The target is DNA translocase FtsK from Cytobacillus firmus; the sequence shown may be just one domain of it.

Target sequence: MRRITKSVANERYVEGQQVVIDEQTASISLLQRRLRIGFISAVMIMDRMEEEGVVGPYNGPLPREVLVKKHRSDN

Starting binder, a 92-residue minibinder: MTRIRMIVEYSGGSTTIKVEAEVDLSEVPEDPDERSFPVTATITGEPPQTATLKVSRVGSRLRVILEDDAGTLVTFEADYDEDGEFEASVSN

Predicted starting complex, target first:
């Protein structure tokens, strides 16, 4: 197995996670628009969020469930 | 002449993204030049997507880049065996 040394998904992951949590919407098209990234990069970000417990599994044509609730401002 | 079958696979949660291409190593140029191939990315639960696979020699290693219209999906470097086949699984 080889490590990815560069990818848009890795560079933009934290931003993507924040968008999904803030909007409470696990949508590929939302990620594409907000981050201005391609479809495959958005899929990669979404898949990593599933692995990390931020969103539920692939849900067919419906958005995945967002498993982490939007917080009030952190201290 | 060595022909290699390149398999680039990303997997994490419930999704796998896979690309296959056959590459003739004699046609792979030295960096910064590159050989580009249109490829199809197979994605779990989604329609297939088009992408571009780019390959260059960097010394005795290959640099492999998978891109779509919006940017770099995967970049890695790997050794290859001139007598064998090349398969690369990649992860975060």
């Amino acid at each position: 197995m080889r490590r990815i040394t560069k990818s848009v998904a890795n560079e933009r992951y934290v931003e993507g996670q924040q968008v999904v949590i803030d909007e409470q919407t696990a949508s590929i098209s939302l990620l594409q628009r907000r981050l201005r990234i391609g479809f495959i990069s958005a899929v990669m970000i979404m898949d990593r969020m599933e692995e990390e417990g931020v969103v539920g599994p692939y849900n067919g044509p419906l958005p995945r469930e967002v498993l982490v609730k939007k917080h009030r401002s952190d201290n | 002449m060595t022909r290699i079958r390149m398999i680039v696979e990303y997997s994490g949660g419930s999704t796998t993204i896979k690309v296959e291409a056959e590459v003739d190593l004699s046609e792979v140029p030295e960096d910064p030049d590159e050989r580009s191939f249109p490829v199809t990315a197979t994605i779990t639960g989604e329609p297939p997507q088009t992408a571009t696979l780019k390959v260059s020699r960097v010394g005795s290693r290959l640099r492999v880049i998978l891109e779509d219209d919006a940017g770099t999906l995967v970049t890695f470097e790997a050794d290859y065996d001139e007598d064998g086949e090349f398969e690369a699984s990649v992860s975060n």

The effect of each swap is inferred from how a structure prediction model rates the interface, so structures and outcomes alike are computed, not measured.

The starting design is the first reference, meaning the best design so far, against which each mutant is compared. The first swap is A78Y, on the binder's strand 6. The A78Y variant's grip on the target is predicted to be looser than before, so the reference stays as it is. In the reference, the small A78 sits against the target's R2. Y78 makes no steady contact with the target at all, and nearby the binder loses Y10 and V74 packing on the target's I4, along with a hydrogen bond from the backbone of T75 to T5. A likely reason is size: the bulky ring seems not to fit where alanine did.

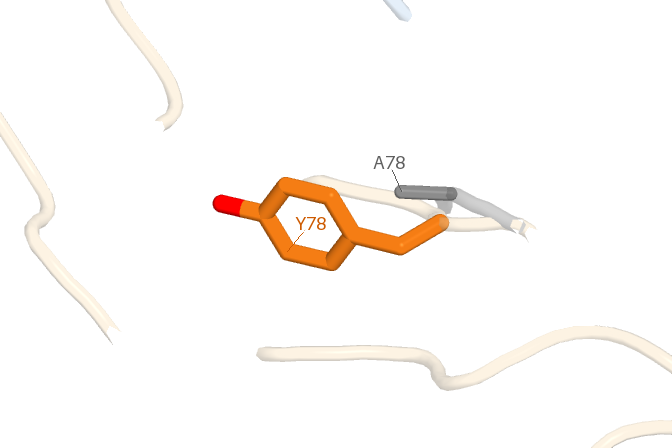
Close-up of A78Y, with the old side chain in gray, the new one in orange and the earlier binder laid onto the new pose; target residues are blue in these views, but none is close enough to be drawn here. Here and below, any dashes link polar atoms that lie close in one sampled model; the description keeps to bonds found in a majority of the models.

The next mutant pairs T72V, on strand 6, with F86Y, on strand 7. Scored T72V with F86Y. Predicted verdict: neutral, so the reference is kept. Residue 72 pairs with the target's V8 backbone to backbone, and V72 keeps that pairing, which doesn't depend on the side chain. F86 only grazes the target's R2, and Y86 doesn't reach it steadily. With so little resting on either side chain, a flat result is perhaps unsurprising.

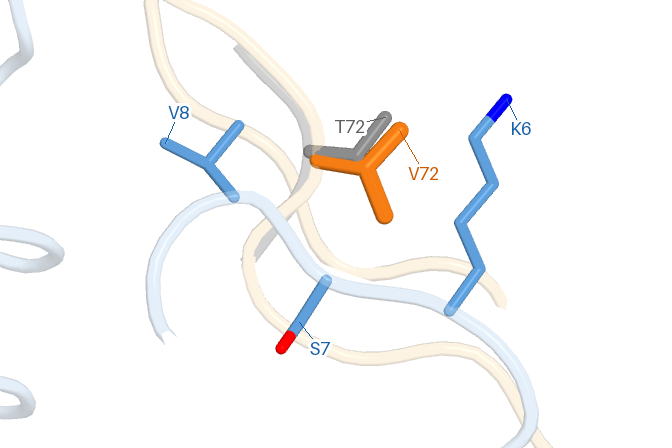
Close-up of T72V, with the target's K6, S7 and V8 drawn.

Now I43E, on strand 3, is combined with L73V, on strand 6. What is modeled in this case is I43E with L73V, and it appears to impair binding to the target. The reference is unchanged. I43 rests against the target's I40; E43 leaves it and lies along F39 and V43 instead. V73 keeps I40, gives up S41, and gains M44 and a backbone pairing with V8. Elsewhere, the backbones of G12 and S14 lose their hydrogen bonds to the target's D47. One plausible cost is the charge of E43 among nonpolar target residues, but the pair was tested together, so neither swap can be blamed alone.

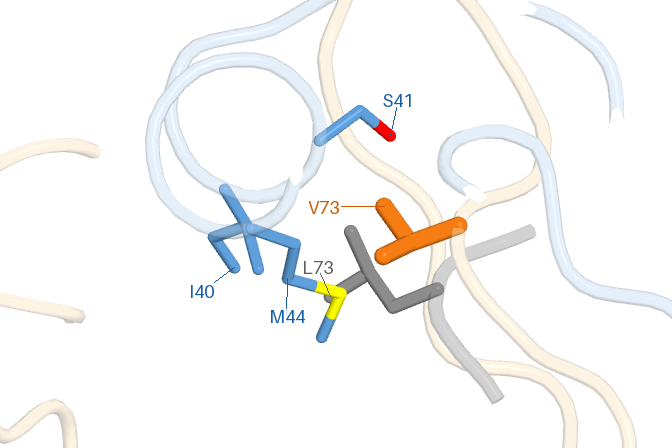
Close-up of L73V, with the target's I40, S41 and M44 drawn.

T75E, also on strand 6, is a single swap. Binding of the target by this binder after T75E is predicted to improve, and E75 is carried forward into the new reference. The listed contacts are the same before and after: backbone pairing with the target's T5 and K6, a further backbone hydrogen bond to T5, and packing against K6. They don't explain the gain. It may come from charge, since glutamate is negative and K6 is positive, although no salt bridge is modeled between them.

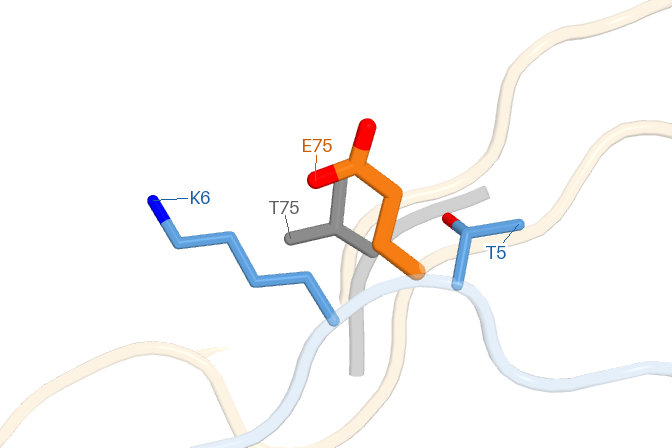
Close-up of T75E, with the target's T5 and K6 drawn.

The next mutant joins Y10F, on strand 1, to T72Q, on strand 6. The grip of the Y10F and T72Q variant on the target is predicted to be far tighter than before, and both swaps enter the reference. Y10 touches the target's I4 and M44 and hydrogen-bonds to D47. F10 gives up that bond, keeps both neighbors and adds V43. T72 packs against K6 and pairs with the backbone of V8; Q72 instead lies against V8, I40 and S41, with a hydrogen bond to S41. The whole pose shifts, and the backbones of G12, S14 and T15 let go of D47. Perhaps the less polar ring suits its nonpolar neighbors better, but the two swaps can't be separated.

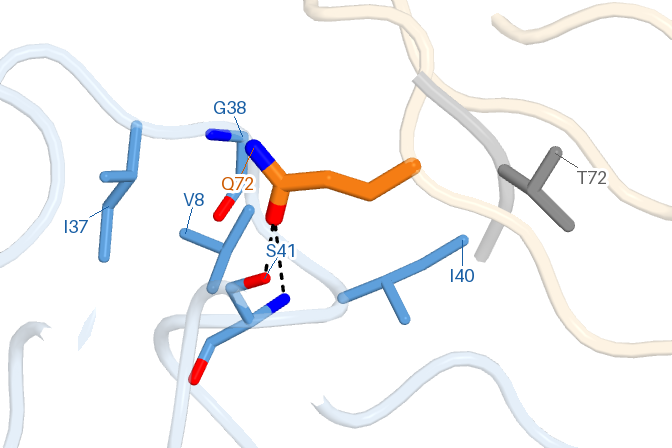
Close-up of T72Q, with the earlier binder laid onto the new pose and the target's V8, I37, G38, I40 and S41 drawn.

Next come D68E, on strand 5, and E77Q, on strand 6. Scored D68E with E77Q. Predicted verdict: a large loss, and the reference stands. The side chain of D68 hydrogen-bonds to the backbone of the target's F39 and I40 and packs against G38, F39 and I40. E68 keeps those hydrogen bonds and adds others to S41, but no longer packs on F39. Residue 77 only skims the target either way. The pose shifts again: G12, S14 and T15 regain their backbone bonds to D47, while F10 and T15 lose V43. Glutamate is longer than aspartate with the same charge, so length may matter at 68, though E77Q came along too.

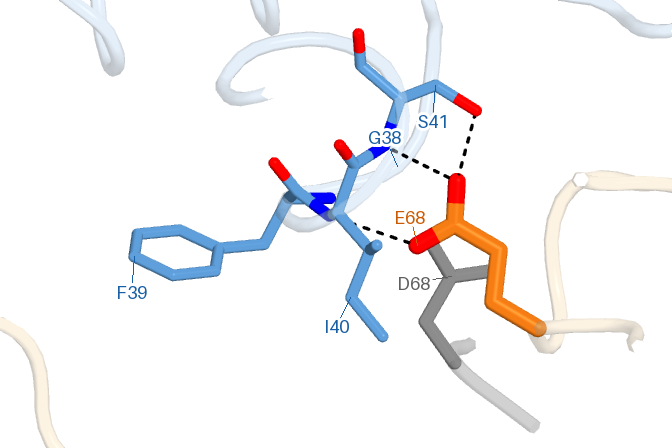
Close-up of D68E, with the target's G38, F39, I40 and S41 drawn.

L66D, on strand 5, is tried with E75Y, on strand 6. What is modeled in this case is L66D with E75Y, and it appears to impair binding to the target severely. Neither is kept. In the reference, E75 now forms a salt bridge with the target's R3, packs on it and pairs with its backbone. Y75 loses all of this, turning to I40 and the backbone of S41. L66 has only a light touch on I40, whereas D66 gains hydrogen bonds around G38 and S41. The binder ends up in a different pose, so new bonds don't guarantee a better score. Losing the charge partner of R3 is a plausible part of the cost.

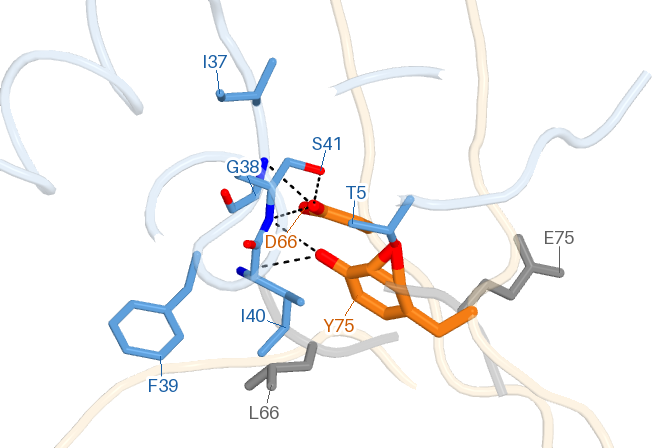
Close-up of E75Y and L66D, with the earlier binder laid onto the new pose and the target's T5, I37, G38, F39, I40 and S41 drawn.

G12A, on strand 1, now comes with L73F, on strand 6. Binding of the target by this binder after G12A and L73F is predicted to improve, and both join the reference. G12 makes only slight contact with the target's V43, D47 and E50, while A12 packs against D47. F73 keeps the backbone pairing of L73 with T5 and adds packing on R3. Elsewhere, S14 gains a hydrogen bond to R64, V74 reaches I4 and V90 reaches R2, while F10 loses V43 and N92 loses a backbone bond to K6. The larger side chains may simply cover more of the target, but which swap matters more is unknown.

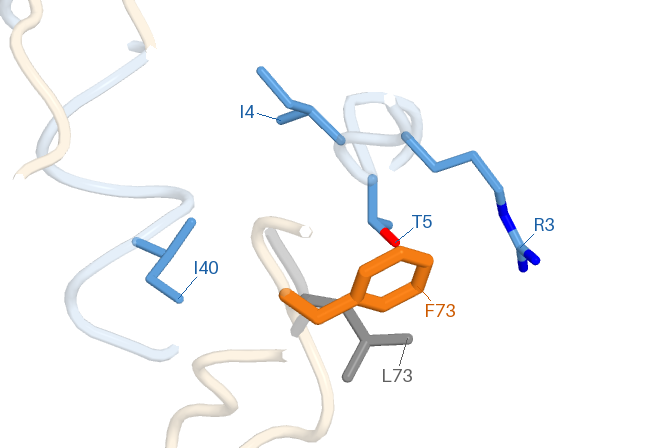
Close-up of L73F, with the target's R3, I4, T5 and I40 drawn.

The next mutant carries G45L, in a loop, and V74F, on strand 6. The grip of the G45L and V74F variant on the target is predicted to be far looser than before, so the reference remains. G45 hardly meets the target's Y58, and L45 packs on it. V74 sits against I4 and I40, but F74 keeps only I4. S14 also loses its bond to R64, and I17 loses I40. The bulkier ring at 74 may fit poorly, though G45L could share the blame.

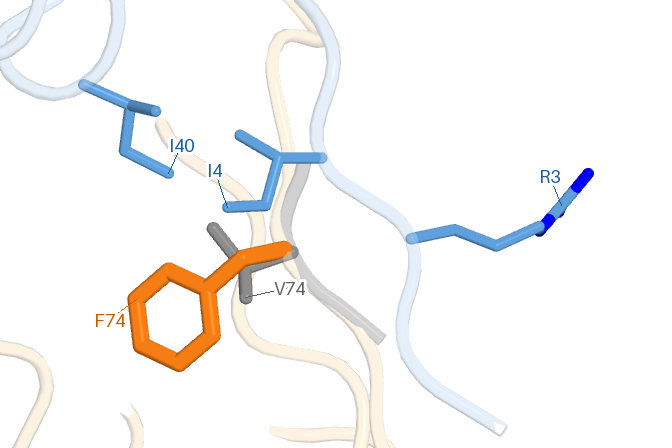
Close-up of V74F, with the target's R3, I4 and I40 drawn.

D68I, on strand 5, is joined by F73M, on strand 6. Scored D68I with F73M. Predicted verdict: a large loss, with no change to the reference. I68 still packs on the target's F39 and I40 but can't hydrogen-bond to their backbones as D68 does. M73 loses both the packing on R3 and the backbone pairing with T5. New hydrogen bonds from D69 and Q72 to F39 and I40 don't make up for it. The missing polar group at 68 is a likely factor, but this pair alone can't show that.

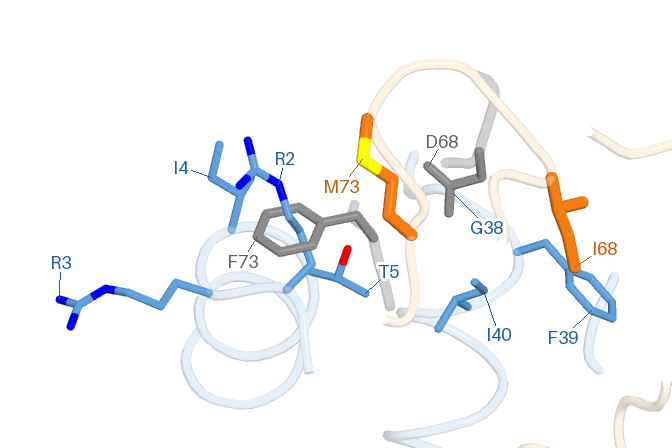
Close-up of D68I and F73M, with the target's R2, R3, I4, T5, G38, F39 and I40 drawn.

A12H, on strand 1, is paired with V74R, on strand 6. What is modeled in this case is A12H with V74R, and it appears to impair binding to the target severely. The reference holds. H12 touches more than A12 does, adding the target's V43 and M44 to D47. R74 keeps I40 but loses I4, while F10 loses M44, I17 loses I40 and V90 loses R2. A charged arginine is probably a poor match for the nonpolar I4 and I40, but the histidine may also contribute.

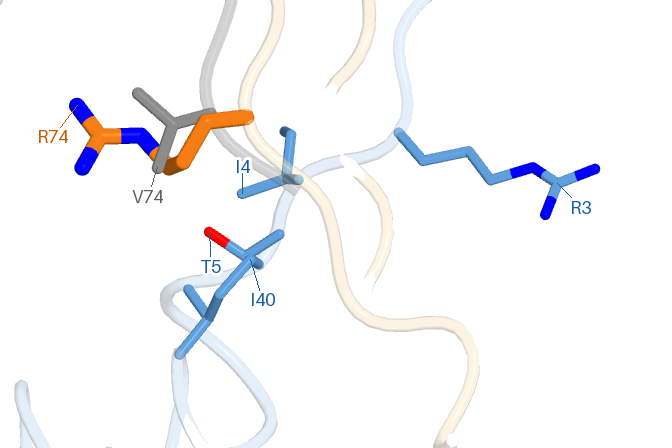
Close-up of V74R, with the target's R3, I4, T5 and I40 drawn.

Another swap at the same strand 1 position, A12D, comes with D69T, in a loop. Binding of the target by this binder after A12D and D69T is predicted to deteriorate sharply, and A12 and D69 are retained. D12 still packs on the target's D47, but now sets like charge beside like. N92 loses its hydrogen bond to D47 and its packing on M44. D69 scarcely touches G38, and T69 has no steady contact. Repulsion at D47 is the most natural explanation, though not an isolated one.

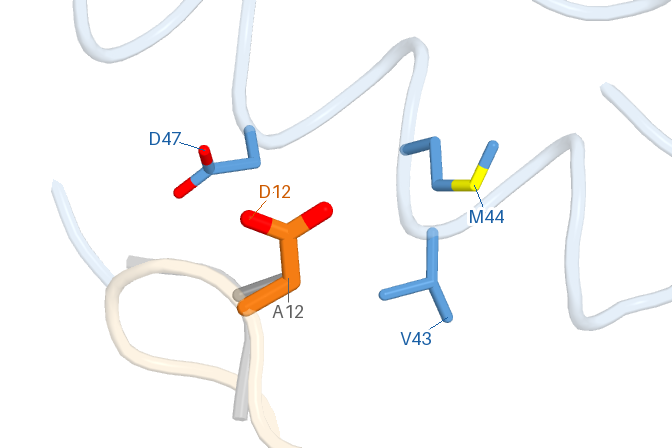
Close-up of A12D, with the target's V43, M44 and D47 drawn.

D68I is now tested on its own. The D68I variant's grip on the target is predicted to be far looser than before, and D68 stays in the reference. I68 holds on to the target's F39 but loses its packing on G38 and I40 and the hydrogen bonds to the backbones of F39 and I40. F10 and I17 lose contacts as well. With no partner swap to share the blame, the loss belongs to this position, probably because isoleucine has no polar group to replace the carboxylate.

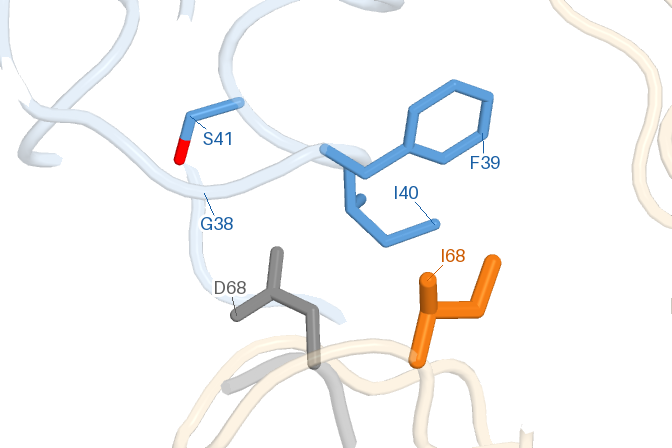
Close-up of D68I, with the target's G38, F39, I40 and S41 drawn.

I17M, on strand 2, is combined with E46D, in a loop. Scored I17M with E46D. Predicted verdict: a large loss, and the reference is untouched. M17 packs on the same three target residues as I17: F39, I40 and V43. E46 hydrogen-bonds to the backbone of I28 and to S29; the shorter D46 reaches only the backbone of S29, still packing on I28. These modest changes don't account for so large a drop.

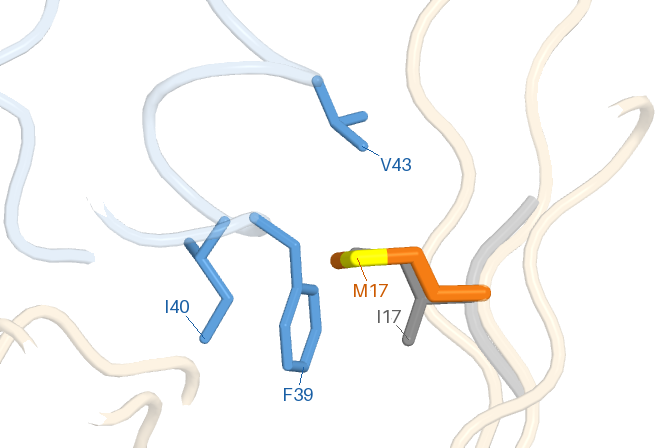
Close-up of I17M, with the target's F39, I40 and V43 drawn.

L66K, on strand 5, is a single swap. What is modeled in this case is L66K, and it appears to impair binding to the target severely, so L66 is kept. L66 lightly touches the target's I40. For K66 the model settles on no placement it trusts, so there are no new contacts to interpret. A positive charge near a nonpolar residue may be unwelcome, but that is only a guess.

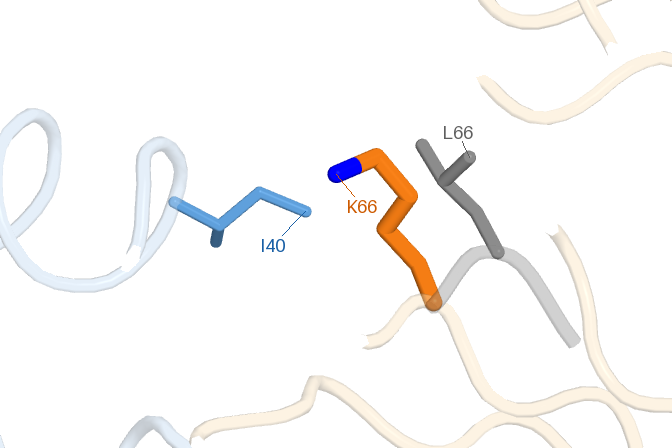
Close-up of L66K, with the target's I40 drawn.

I17L, on strand 2, is tried with F73D, on strand 6. Binding of the target by this binder after I17L and F73D is predicted to deteriorate sharply, and the reference is kept. L17 holds the target's F39 but loses I40 and V43. D73 loses the packing on R3 and the backbone pairing with T5, leaving only faint contacts. Less nonpolar contact is a reasonable explanation, but the shares of the two swaps are unknown.

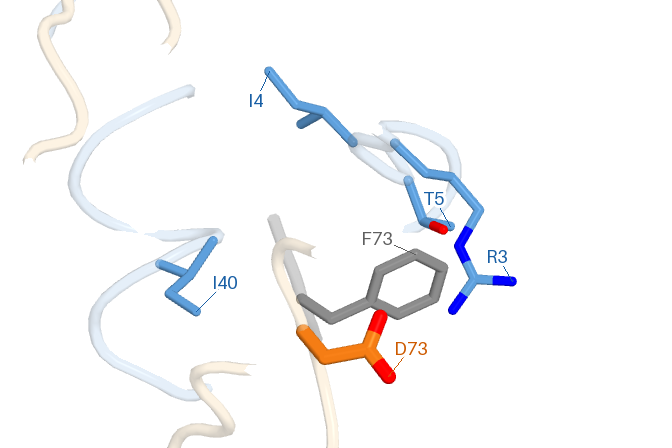
Close-up of F73D, with the target's R3, I4, T5 and I40 drawn.

The overall best is therefore the reference that first gained G12A and L73F. It carries Y10F, G12A, T72Q, L73F and T75E, and is predicted to bind far better than the starting design.

Final binder: MTRIRMIVEFSAGSTTIKVEAEVDLSEVPEDPDERSFPVTATITGEPPQTATLKVSRVGSRLRVILEDDAGQFVEFEADYDEDGEFEASVSN

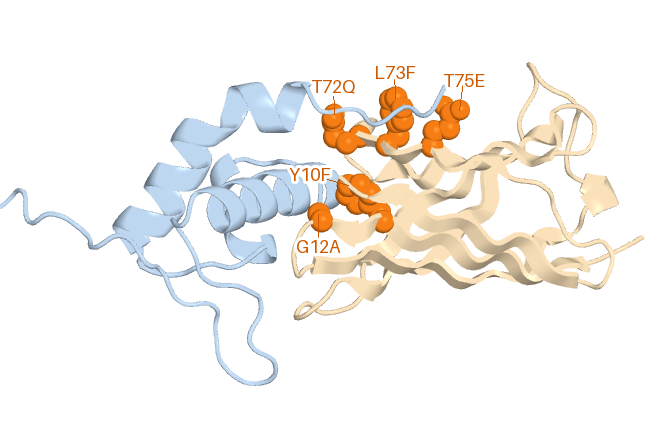
The whole final complex, with the target in pale blue, the binder in pale orange and the side chains that differ from the start shown as orange spheres.

What does this target want from a binder? The predictions favor a nonpolar core facing the target's I4, F39, I40, V43 and M44, supplied by F10, I17, I43 and V74 of the binder. Isoleucine at 17 and valine at 74 outscore the alternatives tried, though always in paired swaps. Beside this core, D68 is the clearest requirement: isoleucine fails there even alone, and glutamate fares badly in a pair. Keep L66 too, since lysine alone is costly.

Charge matters at the edges. Near the target's K6 and R3, a glutamate at 75 is favored, and T75E helps by itself. Near D47, a small neutral residue such as A12 looks safest; aspartate and histidine both do badly there, each alongside another swap. Q72 and F73 belong to the best design, but their separate contributions remain open. At 78, avoid bulk: tyrosine alone is worse than alanine, at least in the starting design. Whether any of these designs really binds is unknown.